The surface this binder covers is a mostly helical patch, edged by loops, on a carrier domain-containing protein from Entotheonella factor. It offers both oily and charged side chains. The binder is a nanobody with three recognition loops, CDR1 to CDR3, and numbering runs sequentially along each chain rather than by an antibody scheme. All structures and binding effects here are computed, not observed.

Target: MTIRETVLHYLAEVVTDYASFRLPDDVTDATKLDAFWLDSVVYTAFISRLEEALGYIPPSILEGPLFPETIGDLVGIYEGAVKE

Starting nanobody: EVQLQASGGGFVQPGGSLRLSCAASGYTFSDYWMGWFRQAPGKEREFVSAISHRSSSNTYYADSVKGRFTISRDNSKNTVYLQMNSLRAEDTATYYCAPTFFFFGGSGGGSSNYWGQGTQVTVSS

This is the structural model for those sequences.
Amino acid sequence: MTIRETVLHYLAEVVTDYASFRLPDDVTDATKLDAFWLDSVVYTAFISRLEEALGYIPPSILEGPLFPETIGDLVGIYEGAVKE
Amino acid sequence: EVQLQASGGGFVQPGGSLRLSCAASGYTFSDYWMGWFRQAPGKEREFVSAISHRSSSNTYYADSVKGRFTISRDNSKNTVYLQMNSLRAEDTATYYCAPTFFFFGGSGGGSSNYWGQGTQVTVSS
């Protein structure tokens, strides 16, 4: 799976698991992550599943203070870190 | 309410060692990654280290501390630790612990209450 596909897969999974909400089929890279009412617990679960699946976590995710605002921002951060 | 109490700081000469502890309460400690952050006077708070909440306990370090600092955690005591070796003058700062990602969505991120008082580390000859 691509990084984008992996992000969407685990986003859908945590939204279902924590909020009993189904991820819409029409999400785009411009879709804001806070549209799914992710709080710090859900975000932690999501990032942890991504770290397990991808085998790494980008430093900018750890270092803050900028949280990814959109799906596209998050995907771009992970794609930018792959070459390390 | 979330309480984060860092301790173990002190005065140390360059090349010395310190071990920091952070007791956490008011939330489910085992649900969160834990991190160490530091802030020197007049500077922004910066990331030092993080440890995942998974049983494998993956660890991450800022480049400036890799090979010198070791993070660990004990979920039975709701405590995260930072072993600091080969200390340098640039490590002088107040050190804080916090759940990593706690600031997602803006909640708690601007509040000094989540950071607690921290613990002062001073490395000076």
């Amino acid at each position: 799976m691509t990084i984008r596909e992996t992000v969407l897969h685990y986003l859908a999974e945590v939204v279902t698991d924590y909020a009993s909400f189904r991820l819409p089929d029409d999400v785009t890279d411009a879709t804001k992550l806070d549209a799914f009412w992710l709080d710090s617990v859900v975000y932690t679960a999501f990032i942890s599943r991504l770290e397990e699946a991808l085998g790494y976590i980008p430093p900018s995710i750890l270092e803050g203070p900028l949280f990814p605002e959109t799906i596209g921002d998050l995907v771009g951060i992970y794609e930018g870190a792959v070459k390390e | 309410e979330v309480q984060l109490q860092a301790s173990g700081g002190g005065f140390v000469q360059p090349g010395g060692s310190l071990r920091l502890s952070c007791a956490a309460s008011g939330y489910t400690f085992s649900d969160y990654w834990m991190g160490w952050f530091r802030q020197a006077p007049g500077k922004e708070r910066e990331f030092v280290s993080a440890i995942s909440h998974r049983s494998s306990s993956n660890t991450y370090y800022a480049d400036s501390v890799k090979g010198r600092f070791t993070i660990s955690r004990d979920n039975s005591k709701n405590t995260v630790y930072l072993q600091m070796n080969s200390l340098r003058a640039e490590d002088t700062a107040t050190y804080y612990c916090a759940p990593t990602f706690f600031f997602f969505g803006g909640s708690g991120g601007g509040s000094s209450n989540y950071w607690g008082q921290g613990t002062q580390v001073t490395v000076s000859s």

Each variant changes the nanobody and is compared with the baseline, the best design so far.

Problem. Is the D31S, A50L, F101A, F104T variant predicted to bind better than the baseline, worse, or the same?

Solution. Far worse, with no reliable docking. In the starting CDR3, Phe101 lies against the target's Tyr43, Thr44, Ile47, Ile61 and Leu62, and Phe104 against Tyr43 and Phe67. Removing both rings plausibly costs much oily contact. Asp31 (CDR1) and Ala50 (CDR2) only graze the target, though their changes may contribute.

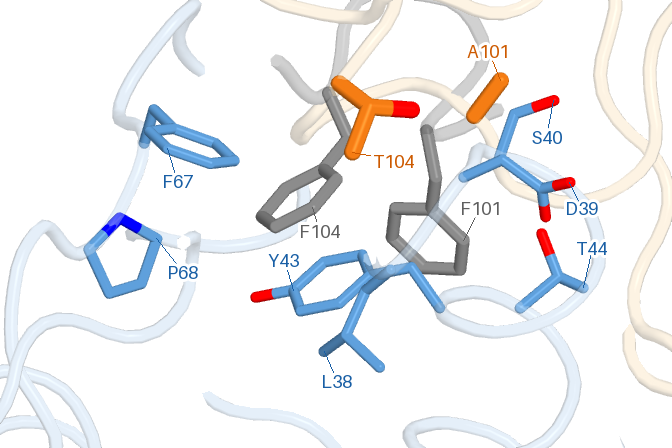
F101A and F104T near the target's Tyr43, Thr44 and Phe67, with old side chains gray, new ones orange and target residues blue. Throughout, dashed lines are the polar contacts of just the one model drawn; the discussion ignores those that don't recur across predictions.

Problem. Would F101G with F102G leave the binder binding any differently?

Solution. Yes, far more weakly in the prediction, and its placement is uncertain. Phe102 only brushes the target's Ser40, so Phe101 is the larger visible loss. Adjacent glycines may also loosen CDR3.

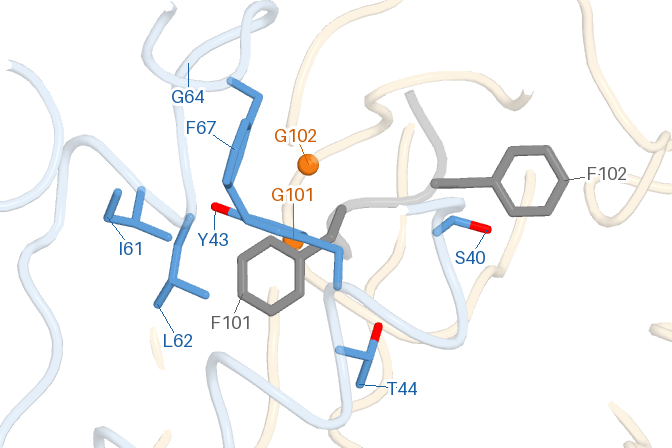
F101G and F102G beside the target's Ser40, Tyr43 and Leu62.

Problem. Judge the R54S, F101G, F103W variant: does predicted binding drop?

Solution. Yes, steeply, and no dependable complex emerges. Besides losing the Phe101 ring, the binder gives up Arg54 in CDR2, which forms a salt bridge with the target's Glu52. A larger ring at 103, where phenylalanine meets the target's Phe67, does not rescue the combination.

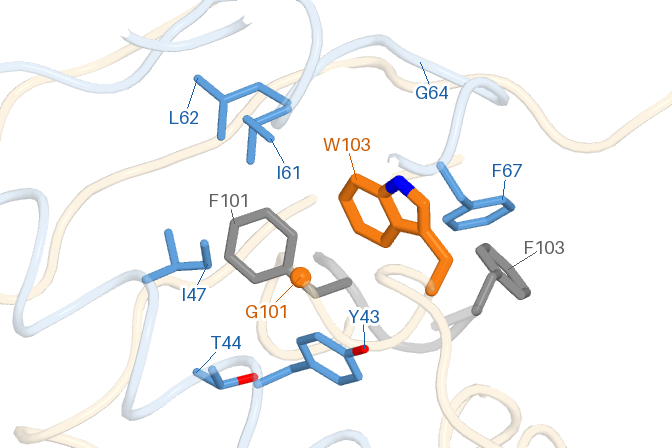
F101G and F103W near the target's Tyr43, Leu62 and Phe67.

Problem. Do Y32F, F101Q, F102Y and F104L strengthen the binder's hold?

Solution. No, predicted binding gets weaker, without a trustworthy structure. Tyr32 in CDR1 loses the hydroxyl group available for hydrogen bonding to the target's Ser40, and polar glutamine replaces a ring in oily surroundings. Either could hurt, as could the other CDR3 changes.

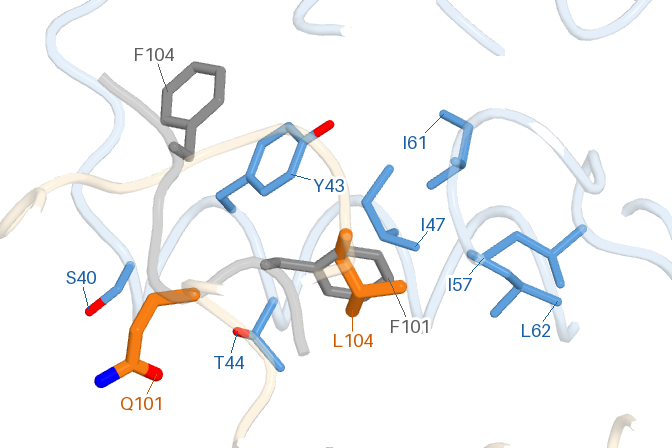
F101Q and F104L near the target's Tyr43, Ile47 and Leu62.

Problem. Is the Y32F, W33L, H53R, F101G variant better, worse, or the same for predicted binding?

Solution. Better, and it becomes the baseline. The binder settles into a different position. Phe32 gives up the hydrogen bond to the target's Ser40 and lies against Val41, Thr44 and Ala45. Leu33 in CDR1 keeps tryptophan's contacts with the target's Glu51 and Ile57, and bonds to Ser48 through its backbone. In CDR2, His53 scarcely reaches the target, whereas Arg53 forms a salt bridge with Glu52, despite the target's positive Arg49 nearby.

The binder's Ser52 and Asn58 also gain hydrogen bonds, to the target's Glu51 and Gly55 backbone respectively. Gly101 makes no lasting contact, so the Phe101 ring is evidently dispensable in this arrangement. No single change can take the credit.

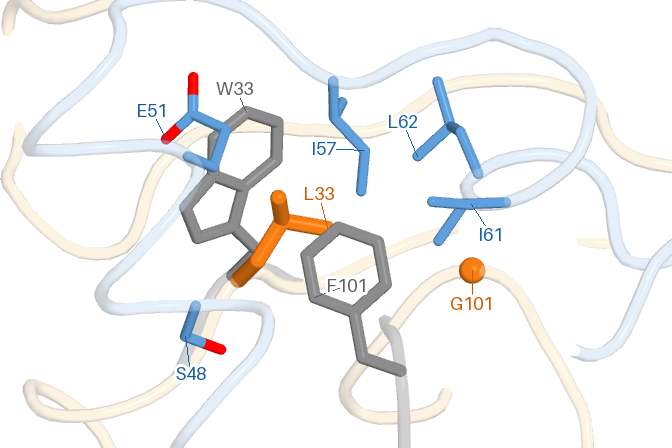
W33L and F101G near the target's Ser48, Glu51 and Leu62, with the old binder overlaid on the new pose.

Problem. Would L33I, R53H and F104L make any difference to binding?

Solution. Yes, it is predicted to weaken. Ile33 keeps leucine's contacts, and Leu104 trades the target's Ser40 for Pro65, Leu66 and Phe67 while staying on Tyr43. His53 bonds to the target's Ser48 backbone but lacks the salt bridge to Glu52, a likely cost. The framework's Tyr60 also stops resting on the target's Glu51.

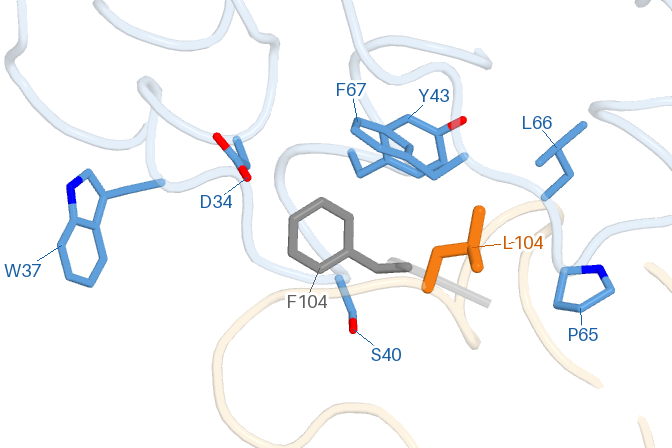
F104L beside the target's Tyr43, Pro65, Leu66 and Phe67.

Problem. Judge the G101R, F104K, S111L variant: does binding drop?

Solution. No, predicted binding holds about steady, and the baseline stays. Within CDR3, Arg101 only skims the target from Leu62 to Pro65, Lys104 loses phenylalanine's contacts with Ser40 and Tyr43, and position 111 remains unengaged. This suggests that the ring at 104 now matters little.

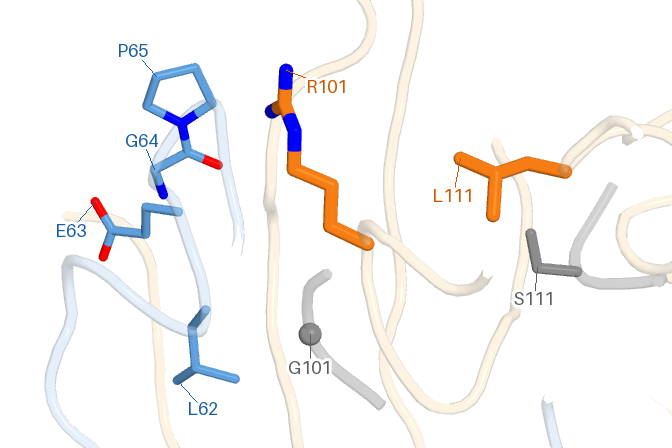
G101R and S111L with the target's Leu62 to Pro65, the old binder overlaid on the new pose.

Problem. Do F32P, G101T and F103Y strengthen the hold on the target?

Solution. No, modelled binding gets much weaker, and the docking is unreliable. Proline removes the ring covering the target's Val41, Thr44 and Ala45 and may distort CDR1. Positions 101 and 103 have little contact to lose, though branched threonine could alter the shape of CDR3.

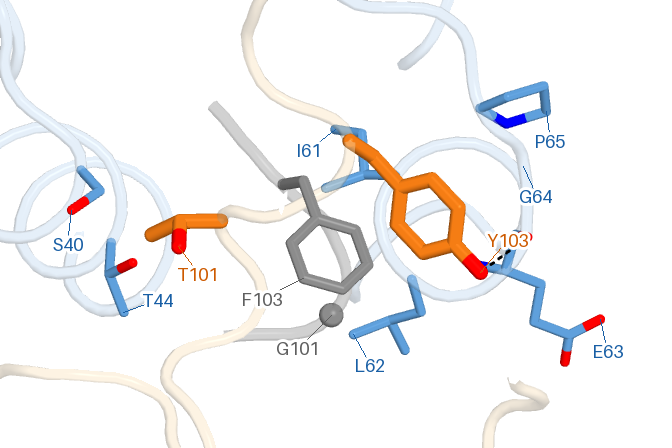
F103Y and G101T near the target's Ser40, Thr44 and Leu62.

Problem. Does the S52E, R54Q, F104L variant bind better, worse, or the same?

Solution. Far worse by prediction, with no convincing placement. Ser52's hydrogen bond to the target's Glu51 gives way to a negative side chain, and Gln54 cannot keep the salt bridge to Glu52. Both plausibly make CDR2 a poorer match for this acidic patch. Leu104's share is unknown.

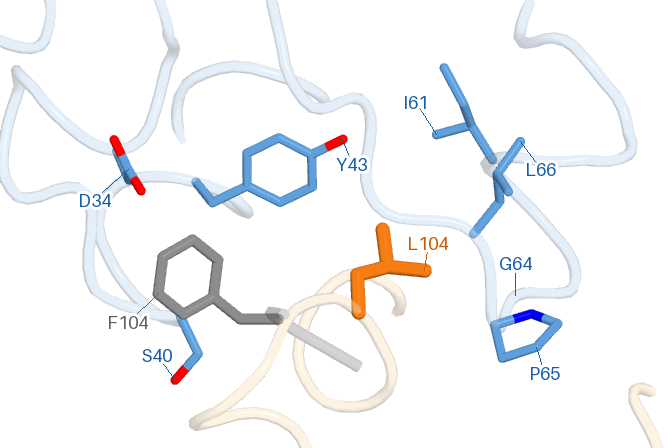
F104L near the target's Ser40, Tyr43 and Leu66.

Problem. Would F32I, N58Y and F102W leave binding any different?

Solution. Yes, the computed hold is weaker. Ile32 no longer reaches the target's Val41, although the binder's Tyr27 now does. In CDR2, Tyr58 touches the target's Glu51 and Gly55 but loses asparagine's hydrogen bonds to them. Those bonds may be worth more than Trp102's new contact with the target's Ser40.

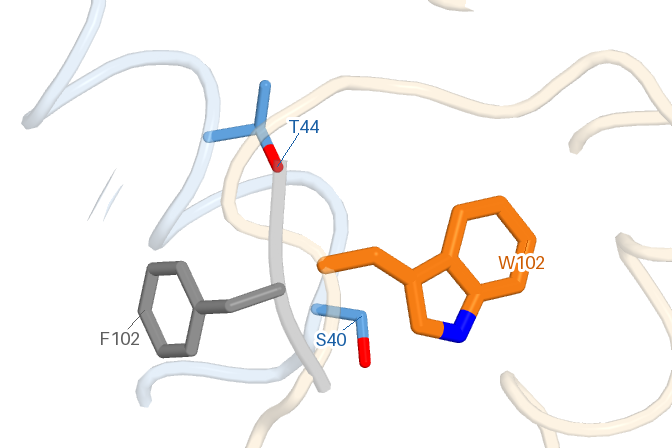
F102W by the target's Ser40 and Thr44, with the old binder overlaid on the new pose.

Problem. Judge the F32Y, R53F variant: does predicted binding drop?

Solution. Yes, it drops. Tyr32 keeps the target's Thr44 and Ala45 but loses Val41. Phe53 finds no stable partner, forfeiting arginine's contact with the target's Ser48 and salt bridge to Glu52. Together with the histidine result, this points toward a positive charge at 53, though neither variant isolates it.

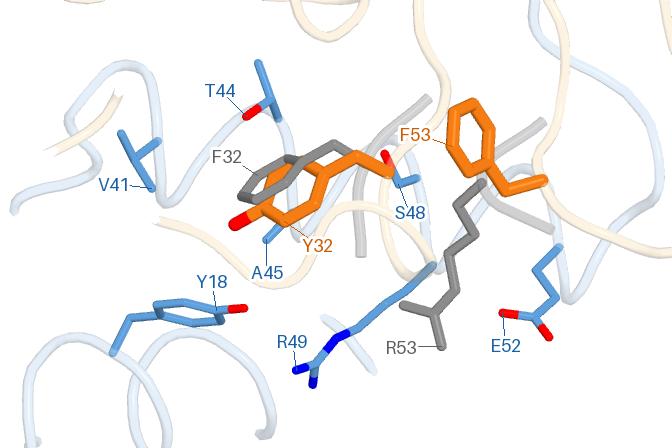
F32Y and R53F near the target's Val41, Thr44, Ser48 and Glu52.

Problem. Do P99S and G110F strengthen the binder's grip?

Solution. Yes, predicted binding strengthens, and both changes enter the baseline. In CDR3, Gly110 only grazes the target's Ser40, while Phe110 lies against Asp39 and Ser40. Ser99 makes little contact, like the proline it replaces, but may let the loop resettle. The binder's Phe37 and Ala50 now meet the target's Glu63 and Leu62 respectively, and Gly101 forms a backbone-to-backbone hydrogen bond with Leu62. Phe104 leaves the target's Ser40.

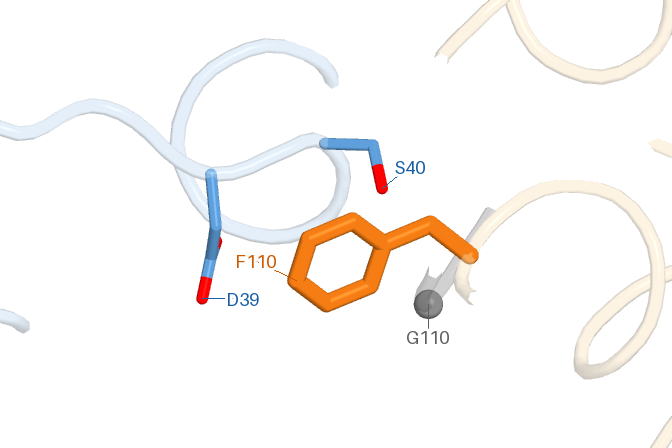
G110F beside the target's Asp39 and Ser40.

Problem. Is the Y27R, D31P, S52G variant predicted to be better, worse, or the same?

Solution. Better, so it becomes the baseline. The contacts do not readily explain why. Position 27 in CDR1 stays clear of the target, Pro31 loses aspartate's hydrogen bond to the target's Tyr18 and salt bridge to Arg49, and Gly52 loses serine's bond to Glu51. The binder's Thr100 does gain a hydrogen bond to the target's Tyr43, so altered loop shapes may be responsible.

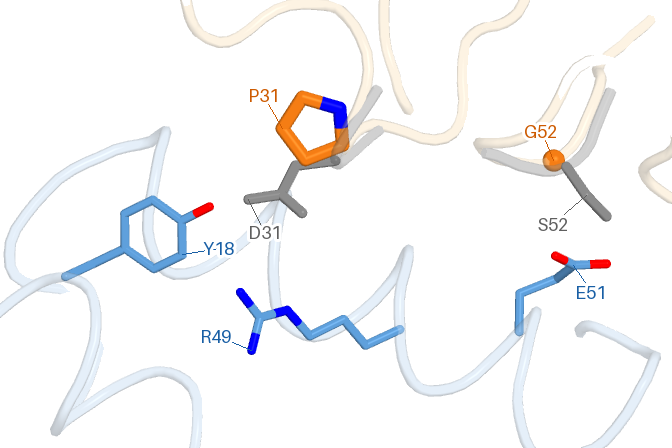
D31P and S52G near the target's Tyr18, Arg49 and Glu51.

Problem. Would G101L with F110D alter binding?

Solution. Yes, it is predicted to be much weaker, with no credible docking. Phe110 by now covers the target's Trp37, Asp39, Ser40 and Tyr43, and aspartate would remove that cover while bringing like charge toward Asp39. Leucine might disturb the backbone bond from 101 to the target's Leu62, though the earlier arginine variant cautions against assuming that only glycine fits.

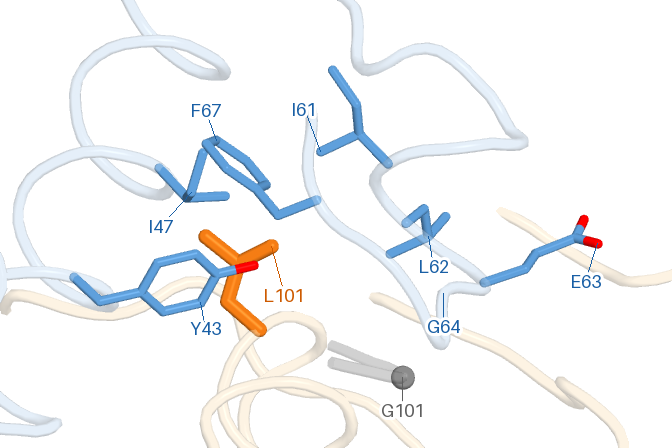
G101L near the target's Tyr43, Ile47 and Leu62, with the variant overlaid on the earlier design's pose.

Problem. Judge the L33A, G101S, S107R variant: does binding drop?

Solution. Yes, sharply in the prediction. Ala33 keeps the backbone bond to the target's Ser48 but falls short of Glu51 and Ile57, and Ser101 loses the bond to Leu62. The binder shifts, drawing Phe37 and Ala50 off the target. Arg107 in CDR3 gains a salt bridge to the target's Asp34, apparently too little to compensate.

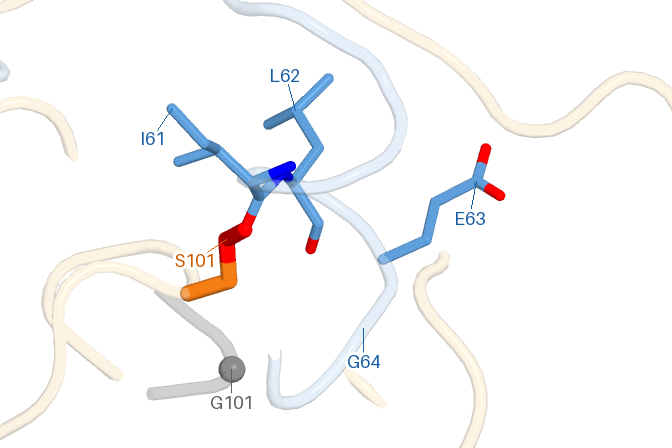
G101S beside the target's Ile61 to Gly64.

Problem. Do F32Y, G52S and F102A strengthen the hold?

Solution. No, modelled binding gets far weaker, and the baseline stands. Tyr32 and Ser52 both hydrogen-bond to the target's Glu51, but Ala102 loses the ring that now rests on Tyr43, Leu66 and Phe67. The binder moves, other CDR3 residues find new contacts, and Leu33 leaves the target's Ser48 and Glu51. The new bonds seem a poor exchange for that fit.

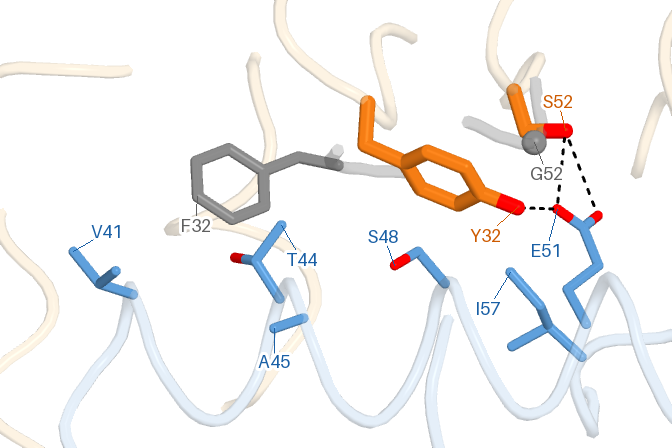
F32Y and G52S near the target's Thr44, Ser48 and Glu51.

The best design overall carries Y27R, D31P, Y32F, W33L, S52G, H53R, P99S, F101G and G110F. It is predicted to bind far better than the start, with a confidently modelled interface.

Final nanobody: EVQLQASGGGFVQPGGSLRLSCAASGRTFSPFLMGWFRQAPGKEREFVSAIGRRSSSNTYYADSVKGRFTISRDNSKNTVYLQMNSLRAEDTATYYCASTGFFFGGSGGFSSNYWGQGTQVTVSS

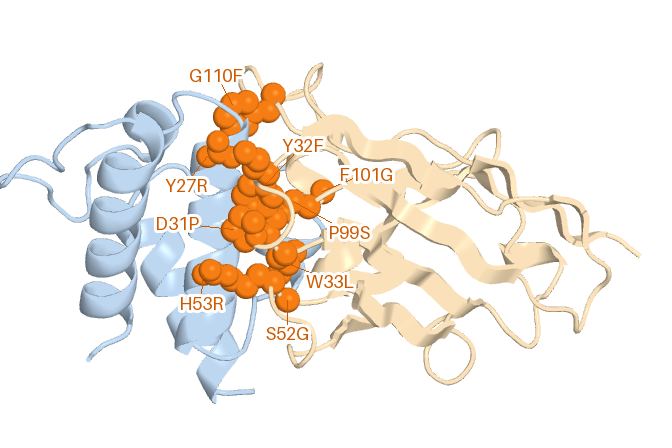
The final complex, with the target pale blue, the binder pale orange and side chains that differ from the start as orange spheres.

The predictions favor covering this target's oily areas and complementing its acidic patch. The binder's phenylalanines at 102, 103 and 110 together cover the target's Trp37, Ser40, Tyr43, Leu66 and Phe67. Phe32 lies on the target's Thr44 and Ala45, and Leu33 reaches Ile57. Phe37, Phe47, Ala50 and Tyr60 surround the target's Leu62 and Glu63.

For the polar contacts, the predictions favor arginines at 53 and 54 facing the target's Glu52, and hydrogen-bonding side chains at Asn58 and Tyr60 facing Glu51. In CDR3, Thr100 bonds to the target's Tyr43, and glycine at 101 offers its backbone to Leu62.

The predictions discourage negative charge at binder positions 52 and 110, loss of either arginine, and shrinking 33 or 102 to alanine. These are inferences from combined changes, and a side chain's value depends on how the whole binder sits.